# Fitting an antibody to an acidic site on a YCII-related protein

A lone tryptophan sits among the many aspartates and glutamates of this site, a patch of loops and strands on a YCII-related domain-containing protein from Actinomycetota. The binder is an antibody Fv, numbered sequentially along each chain.

Target: MAEVVVEIHVPMVPVSGPHLWIDRIEEFLTELEEGGDVEVPDDGEEFGDVYVFLLGGAGEEELLAAASRAVSLPDVPAGAFAMVTDDEAPEWGLGRRVDLPLR

Starting design: VH: EVQLVQSGAEVKKPGASVKVSCKASGYTSTRDITHWVRQAPGQGLEWIGGIKPDRGRTYYRRKFQGRVTMTADTSTSTVYMELSSLRSEDTAVYYCARGPRRRYFPRGGFQYWGQGTLVTVSS VL: DVQVTQSPSSLSASVGDRVTITCRSSQSIDKKSLTKGLSWYLHKPGKAPQLLIYDISHRASGVPDRFSGSGSGTDFTLTISSLQPEDFATYYCLQSSRYTSTFGQGTKVEIK

Structure prediction before any mutation:
């Protein structure tokens, strides 16, 4: 049975220094996982023009809420979106697109 | 399909180091963890650790921390496990292993195994 | 580190017998978890281990349907419904977390 996975896609905008928001999102998601609210199936990675983070281990609504909070952290570039997919998808970027943050 | 091919048998003296290689071919990803497992004579399988090649991230069983180093060469699809300060109880067959694609790990188990490398530590 | 205990350590059985091997993990495994899993392996001397069951109950490709896995929480079972001559080997369970794994100590299955 396929389990829901949410991919958080965040545009990589050019900056002169490190993308500090990547570490910030990773720390936030790690804290949620440690609290038992979600699972982080794997590390994030660059994927074309975006950086992708992964969430699972909860229902779709909970995962999208967590994704929305993640992209609302300081200095996260605009234009983020979620892909609602599952653990059987053969590639990233498949499934249903949801713009982030929610509402 | 994935194939894992390991380097040949080694004979070492106590206190030396050994470095075993594992070359992957077929459909693989630099994000997939390569695991190392050993079996000493008369003993069960023992997980040593694993490495994700893309950034060289490593995960070691506590027992081996400080003695094991895993590295990767992504240009040749090869990972290495080095065990230092060898003792006679390190005599074992060493295997590399991988699961299927990342999205099935750890749920997919270790589907692909190298042929094993015998490391003998003797005076 | 997660503790994984397998029982029995060895058993003798005849061709055609039903064989049951159990595995207990100190860490509970939610069946729906993406970061934890329980798998079973067959290992014969001189050969690499062979995956039999992954994700608690799914047979690996090419594995005969006489092999089945079950369990939840901390307790898991491998069953061989009708033992065949080629099935005597040592069997291991493996508890996996996101990046780390722990084998049980093994169960040797011998033919009477």
């Amino acid at each position: 049975m396929a389990e829901v996975v949410v991919e958080i896609h965040v545009p990589m905008v050019p900056v002169s220094g490190p993308h500090l928001w990547i570490d910030r999102i990773e720390e936030f998601l790690t804290e949620l996982e440690e609290g038992g609210d979600v699972e982080v199936p794997d590390d994030g990675e660059e994927f074309g023009d975006v950086y992708v983070f992964l969430l699972g281990g909860a229902g779709e609504e909970e995962l999208l809420a967590a994704a929305s909070r993640a992209v609302s952290l300081p200095d996260v570039p605009a234009g983020a979106f979620a892909m609602v997919t599952d653990d059987e998808a053969p590639e990233w970027g498949l499934g249903r697109r949801v713009d982030l943050p929610l509402r | 399909e994935v194939q894992l091919v390991q380097s040949g048998a080694e004979v070492k003296k106590p206190g030396a180091s050994v470095k075993v290689s594992c070359k992957a071919s077929g459909y693989t990803s630099t994000r997939d963890i390569t695991h190392w497992v050993r079996q000493a004579p008369g003993q069960g399988l023992e997980w040593i650790g694993g490495i994700k090649p893309d950034r060289g991230r490593t995960y070691y069983r506590r027992k081996f921390q400080g003695r094991v180093t895993m590295t990767a060469d992504t240009s040749t699809s090869t990972v290495y496990m080095e065990l230092s300060s060898l003792r006679s109880e390190d005599t074992a067959v060493y295997y590399c292993a991988r699961g299927p694609r990342r999205r099935y790990f750890p749920r997919g188990g270790f589907q692909y195994w190298g042929q094993g490398t015998l490391v003998t530590v003797s005076s | 580190d997660v503790q994984v205990t397998q029982s029995p350590s060895s058993l003798s059985a005849s061709v055609g017998d039903r064989v049951t091997i159990t595995c207990r993990s100190s860490q509970s495994i939610d069946k729906k978890s993406l970061t934890k899993g329980l798998s079973w392996y067959l290992h014969k001397p001189g050969k690499a281990p062979q995956l039999l069951i992954y994700d608690i109950s799914h047979r690996a490709s090419g594995v005969p349907d006489r092999f089945s896995g079950s369990g939840s929480g901390t307790d898991f079972t491998l069953t061989i419904s009708s033992l065949q001559p080629e099935d005597f080997a040592t069997y291991y369970c493996l508890q996996s977390s996101r990046y780390t794994s722990t084998f049980g100590q093994g169960t040797k299955v011998e033919i009477k």

Every structure and binding effect here comes from calculation, with nothing measured at the bench. Each design is built from and compared with the best so far, called the reference.

## Design 1

What does heavy-chain R101W+R102N do in CDR-H3?

Prediction: computed binding stays level, and the start remains the reference. Neither arginine has a steady partner. The new tryptophan rests against target Glu88 and Ala89, while the asparagine only grazes Ala89. Heavy-chain Arg55 loses its hydrogen bond to target Tyr51, possibly offsetting the added packing.

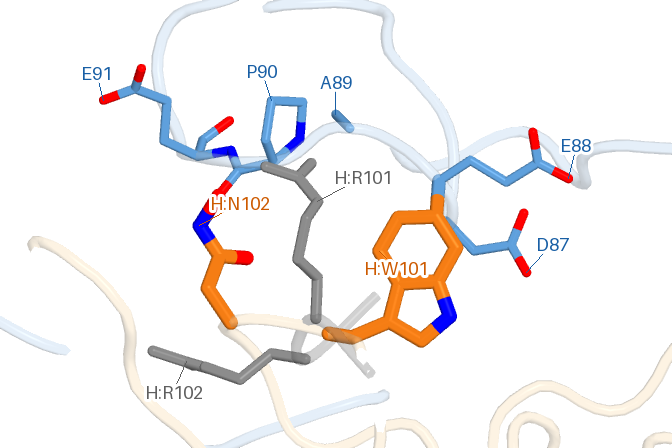
Heavy-chain R101W+R102N near target Asp87 through Glu91, with the old binder overlaid on the new pose, old side chains gray, new ones orange and target residues blue. In every panel, a dashed line is a polar contact in that particular model; the text follows the consensus of the predictions, so the two can differ.

## Design 2

How does heavy-chain K52Y + light-chain R98V, in CDR-H2 and CDR-L3, fare?

Prediction: computed binding goes down sharply, and the pair is dropped. In the reference, the lysine forms salt bridges with target Asp42 and Asp43; the arginine pairs with Glu33 and Asp43 and hydrogen-bonds to the Val40 backbone. Removing these complementary charges is a plausible cause, but the variant cannot be placed reliably.

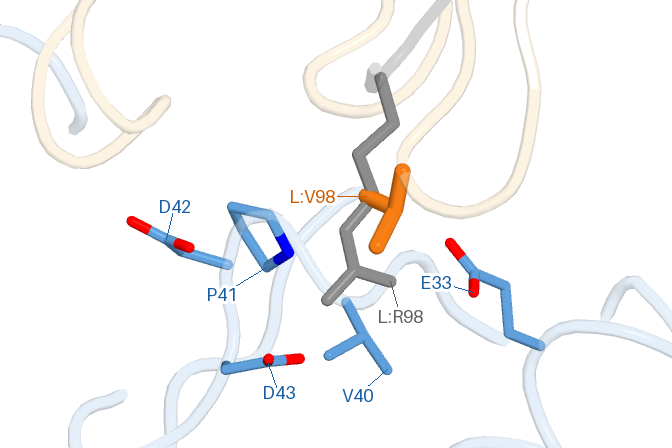
Light-chain R98V beside target Glu33 and Val40 through Asp43.

## Design 3

What about an aromatic ring in CDR-L1, with light-chain L34Y?

Prediction: predicted affinity is far lower, so leucine stays. It nestles among target Glu3, Pro41, Gly56 and Asp87, its backbone hydrogen-bonded to Glu39. Tyrosine may be too bulky for that space, though there is no dependable pose to confirm this.

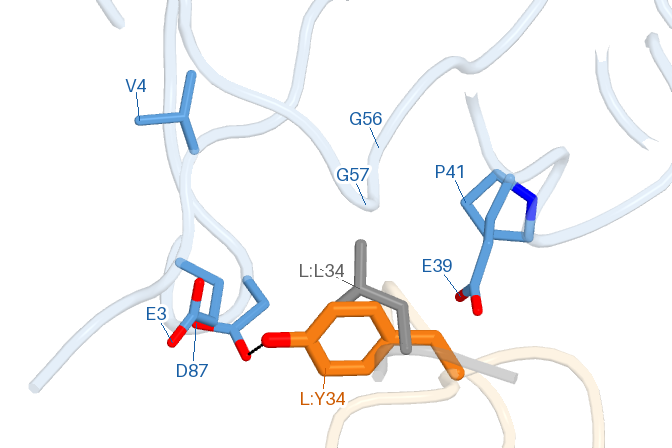
Light-chain L34Y among target Glu3, Glu39, Pro41, Gly56 and Asp87.

## Design 4

What follows when heavy-chain R107I removes a charge from CDR-H3?

Prediction: the substitution is predicted to be tolerated, leaving the reference unchanged. Arginine forms a salt bridge with target Asp87, whereas isoleucine finds no lasting contact. That bridge apparently adds little, perhaps because water competes well for the charges.

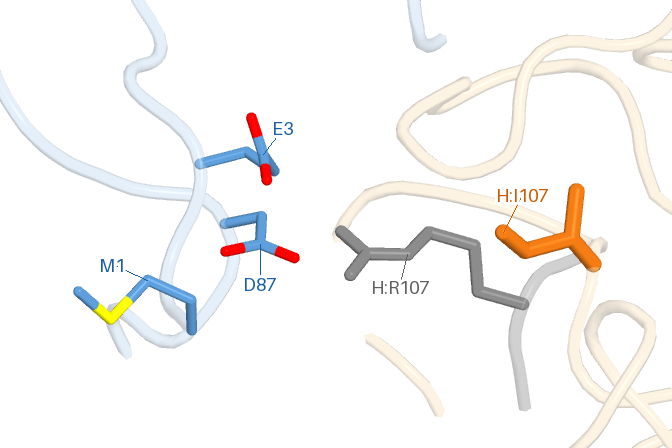
Heavy-chain R107I near target Met1, Glu3 and Asp87.

## Design 5

And when light-chain L34R adds a charge to CDR-L1?

Prediction: this is predicted to be severely damaging and is discarded. Although target Glu3 and Asp87 flank the leucine, it also lies against Pro41 and Gly56. The arginine variant has no trustworthy pose, but the spot probably favors compact nonpolar packing over a long, charged side chain.

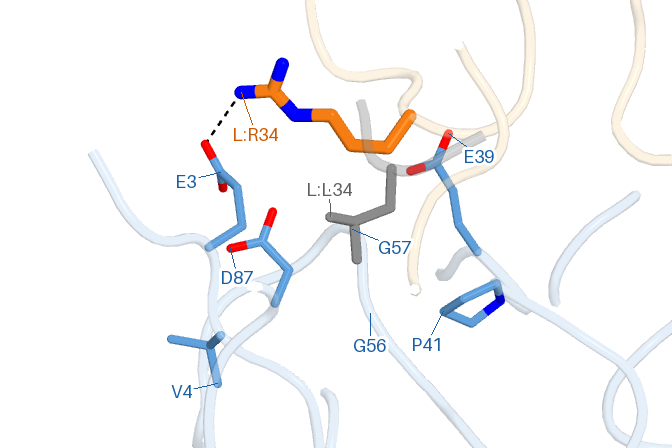
Light-chain L34R among target Glu3, Pro41, Gly56 and Asp87.

## Design 6

Which way does heavy-chain R103M + light-chain R98K move things?

Prediction: computed binding goes up, and this becomes the reference. In CDR-H3, Arg103 only brushes target Ala89 and Trp92, while the flexible, nonpolar methionine lies against Pro90, Glu91 and Trp92. Light-chain Lys98 keeps the bridge to target Glu33 and the hydrogen bond to the Val40 backbone, but gives up Asp43. The new packing may help, though neither substitution is tested alone.

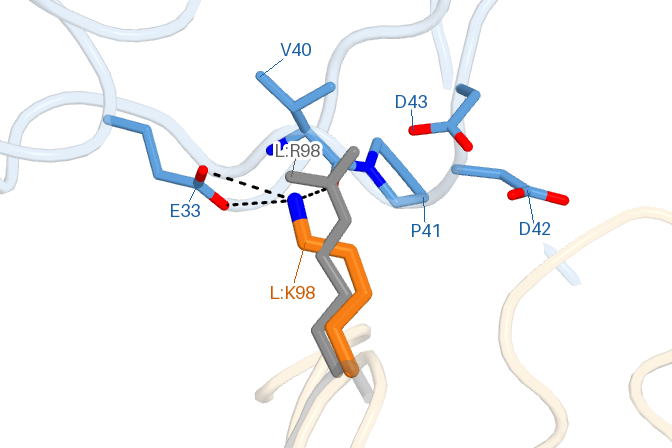
Light-chain R98K beside target Glu33, Val40 and Asp43.

## Design 7

What does a neighboring methionine, heavy-chain R102M, bring?

Prediction: predicted affinity is about the same, and the reference stands. Arg102 now engages target Asp87 through a salt bridge and a hydrogen bond to its backbone; methionine holds no steady contact. Among other shifts, heavy-chain Phe105 settles against target Pro41 and Asp87, which may compensate.

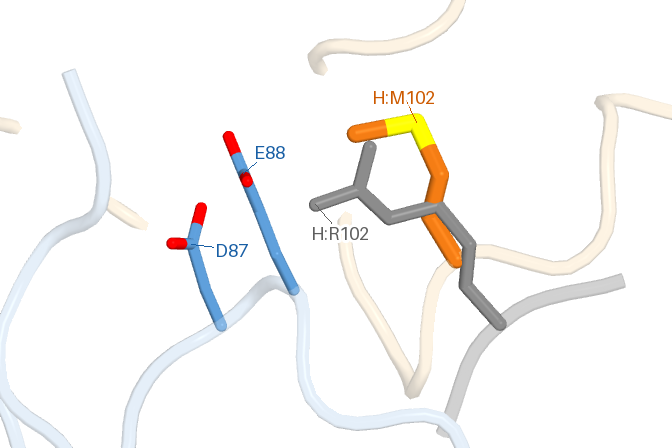
Heavy-chain R102M near target Asp87 and Glu88.

## Design 8

What happens when heavy-chain R57S+R107G shortens side chains in CDR-H2 and CDR-H3?

Prediction: the pair is predicted to be tolerated, but is not adopted. Arg57 bridges to target Asp43 and Arg107 to Asp87, and neither replacement keeps a contact. Heavy-chain Lys52 also loses Asp43, while heavy-chain Arg55 gains a bridge to target Glu45. Some charge pairs thus seem dispensable or interchangeable.

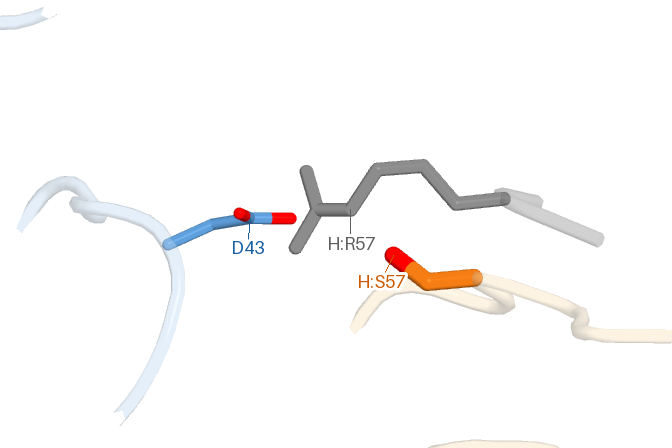
Heavy-chain R57S beside target Asp43.

## Design 9

Where does heavy-chain D54Y+M103R lead?

Prediction: computed binding hardly moves, so the reference is kept. In CDR-H2, tyrosine still packs against target Glu45 but removes the aspartate's like charge. The restored arginine trades methionine's packing on target Pro90 through Trp92 for a bridge to Glu88. A gain and a loss may cancel, or both substitutions may be neutral.

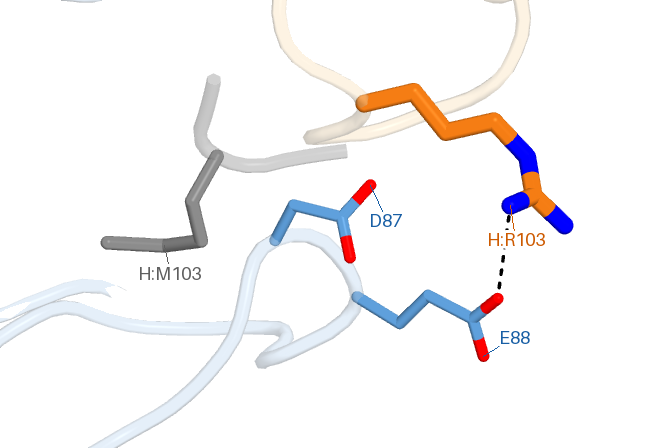
Heavy-chain M103R near target Asp87 and Glu88, with the old binder overlaid on the new pose.

## Design 10

What is the effect of heavy-chain K52N alone?

Prediction: it is predicted to impair binding, and lysine is retained. The shorter, neutral asparagine loses the salt bridges to target Asp42 and Asp43 and makes nothing steady in their place. Consistent with design 2, these adjacent carboxylates appear to want a positive partner here.

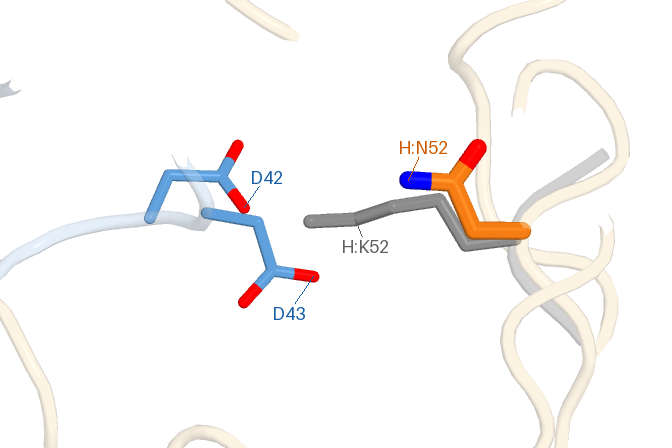
Heavy-chain K52N beside target Asp42 and Asp43.

## Design 11

What if heavy-chain G108Y gives a CDR-H3 glycine a large side chain?

Prediction: predicted affinity is higher, making this the reference. Glycine has no steady partner, whereas tyrosine both packs against target Asp87 and hydrogen-bonds to it. The surrounding loop adjusts: heavy-chain Arg101 and Phe105 gain packing, while Tyr104 leaves target Val5 and Leu54. The benefit may combine direct contact with this rearrangement.

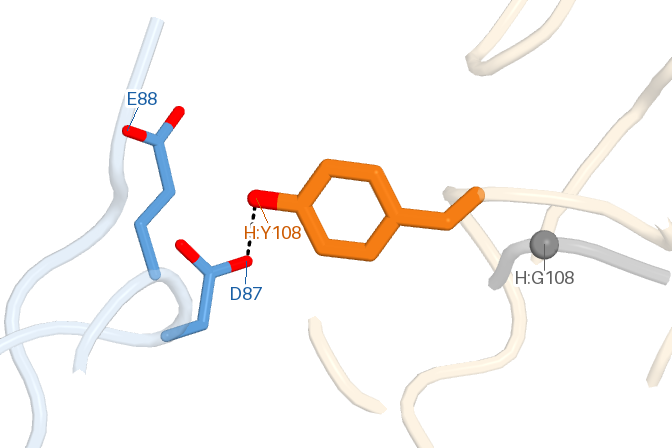
Heavy-chain G108Y near target Asp87 and Glu88.

## Design 12

How does heavy-chain R102M + light-chain K31P perform in this setting?

Prediction: the pair is predicted to improve binding and is carried forward. Where Arg102 touches only target Pro90, methionine covers Pro90, Glu91 and Trp92. Heavy-chain Met103 moves from target Trp92 to Pro41 and Leu54, so each methionine has nonpolar surface to cover. Light-chain position 31 has no steady contact before or after, though proline could stiffen CDR-L1. Since R102M is neutral in design 7, the gain may depend on the proline, heavy-chain Tyr108, or both.

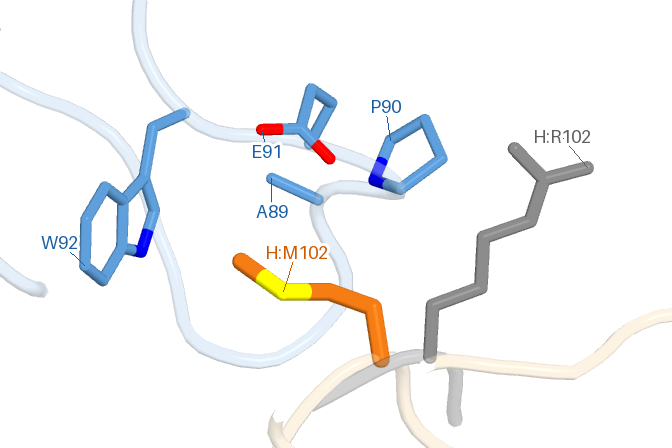
Heavy-chain R102M beside target Ala89 through Trp92.

## Design 13

What does light-chain L34F, a ring without the hydroxyl, do?

Prediction: computed binding goes down, and leucine remains. Phenylalanine keeps leucine's contacts and extends its packing to target Val5, Glu39 and Gly57. However, light-chain Thr35 stops packing against target Glu39, and heavy-chain Arg107 loses its hydrogen bond to the target's Met1 backbone. The ring may touch more while disturbing the fit around it.

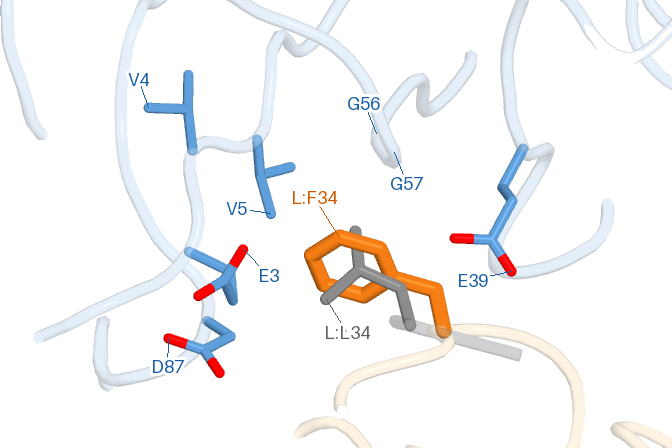
Light-chain L34F among target Glu3, Val5, Glu39, Gly56 and Gly57.

## Design 14

What comes of heavy-chain R101L+Y108N in CDR-H3?

Prediction: predicted affinity is much lower, and neither substitution is kept. Leucine loses arginine's packing and salt bridge with target Glu88, and asparagine scarcely reaches Asp87, which tyrosine holds. Heavy-chain Met102 and Met103 also slip off target Pro90 and Pro41, respectively. The loop seems to lose its anchoring, but the cost cannot be divided between the substitutions.

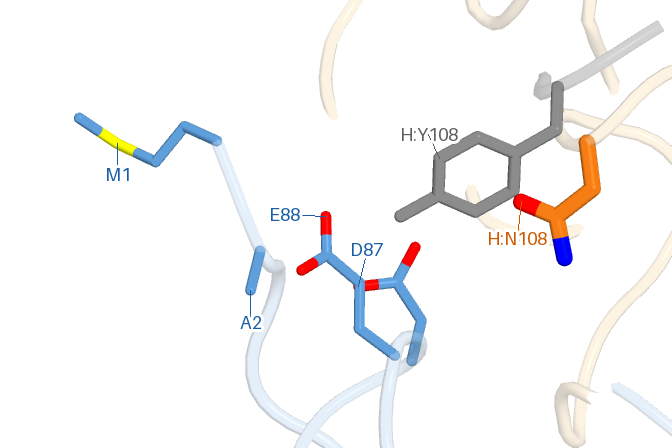
Heavy-chain Y108N near target Met1, Ala2, Asp87 and Glu88.

## Design 15

How does heavy-chain Y108F + light-chain L34T compare?

Prediction: the pair is predicted to impair binding, so the reference holds. Phenylalanine still lies against target Asp87 but lacks the hydroxyl to bond with it. Threonine adds a hydrogen bond to target Glu39 and keeps Pro41, yet loses packing on Glu3, Gly56 and Asp87. Either loss could be responsible.

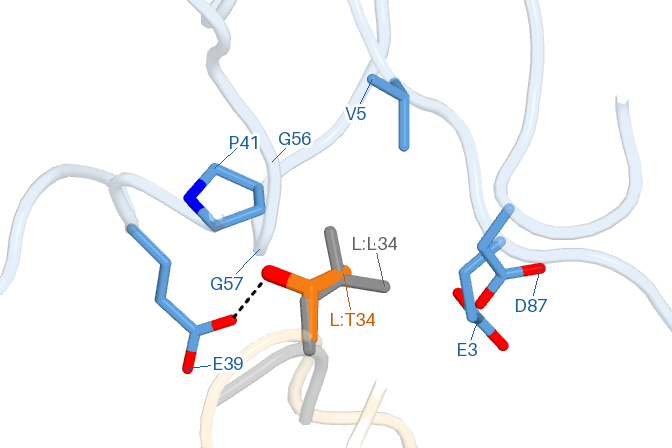
Light-chain L34T among target Glu3, Glu39, Pro41, Gly56 and Asp87.

## What this target wants

Design 12 is the best overall, with predicted affinity far higher than the start's and a confidently modelled interface. It carries heavy-chain R102M+R103M+G108Y and light-chain K31P+R98K.

Final design: VH: EVQLVQSGAEVKKPGASVKVSCKASGYTSTRDITHWVRQAPGQGLEWIGGIKPDRGRTYYRRKFQGRVTMTADTSTSTVYMELSSLRSEDTAVYYCARGPRMMYFPRYGFQYWGQGTLVTVSS VL: DVQVTQSPSSLSASVGDRVTITCRSSQSIDPKSLTKGLSWYLHKPGKAPQLLIYDISHRASGVPDRFSGSGSGTDFTLTISSLQPEDFATYYCLQSSKYTSTFGQGTKVEIK

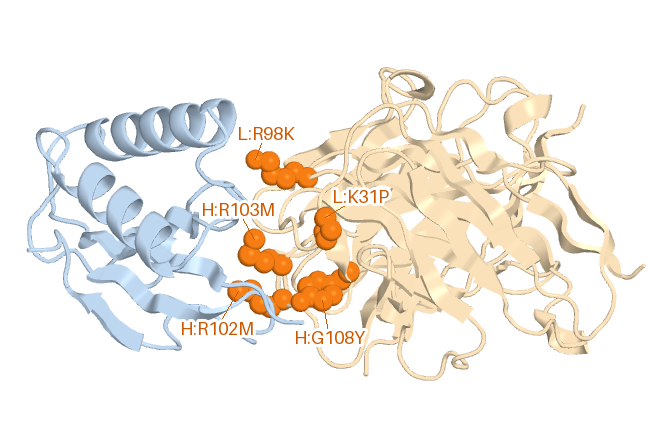
The final complex, with the target pale blue, the binder pale orange and side chains that differ from the start as orange spheres.

The predictions favor positive charge in particular places. The clearest is heavy-chain Lys52 facing target Asp42. Paired substitutions also point to light-chain position 98 facing target Glu33, and heavy-chain Arg101 facing target Glu88. Heavy-chain Arg57 and Arg107 appear replaceable despite their salt bridges.

They also favor packing from CDR-H3: tyrosine at heavy-chain 108, offering a ring and a hydroxyl to target Asp87, and, less certainly, methionines at 102 and 103 over the target's Trp92 loop and its Pro41 and Leu54 patch.

At light-chain 34, they prefer leucine's moderate, nonpolar bulk. They argue against aromatic rings or arginine there, and possibly threonine; against neutralizing heavy-chain Lys52; and against giving up heavy-chain Arg101 and Tyr108 together.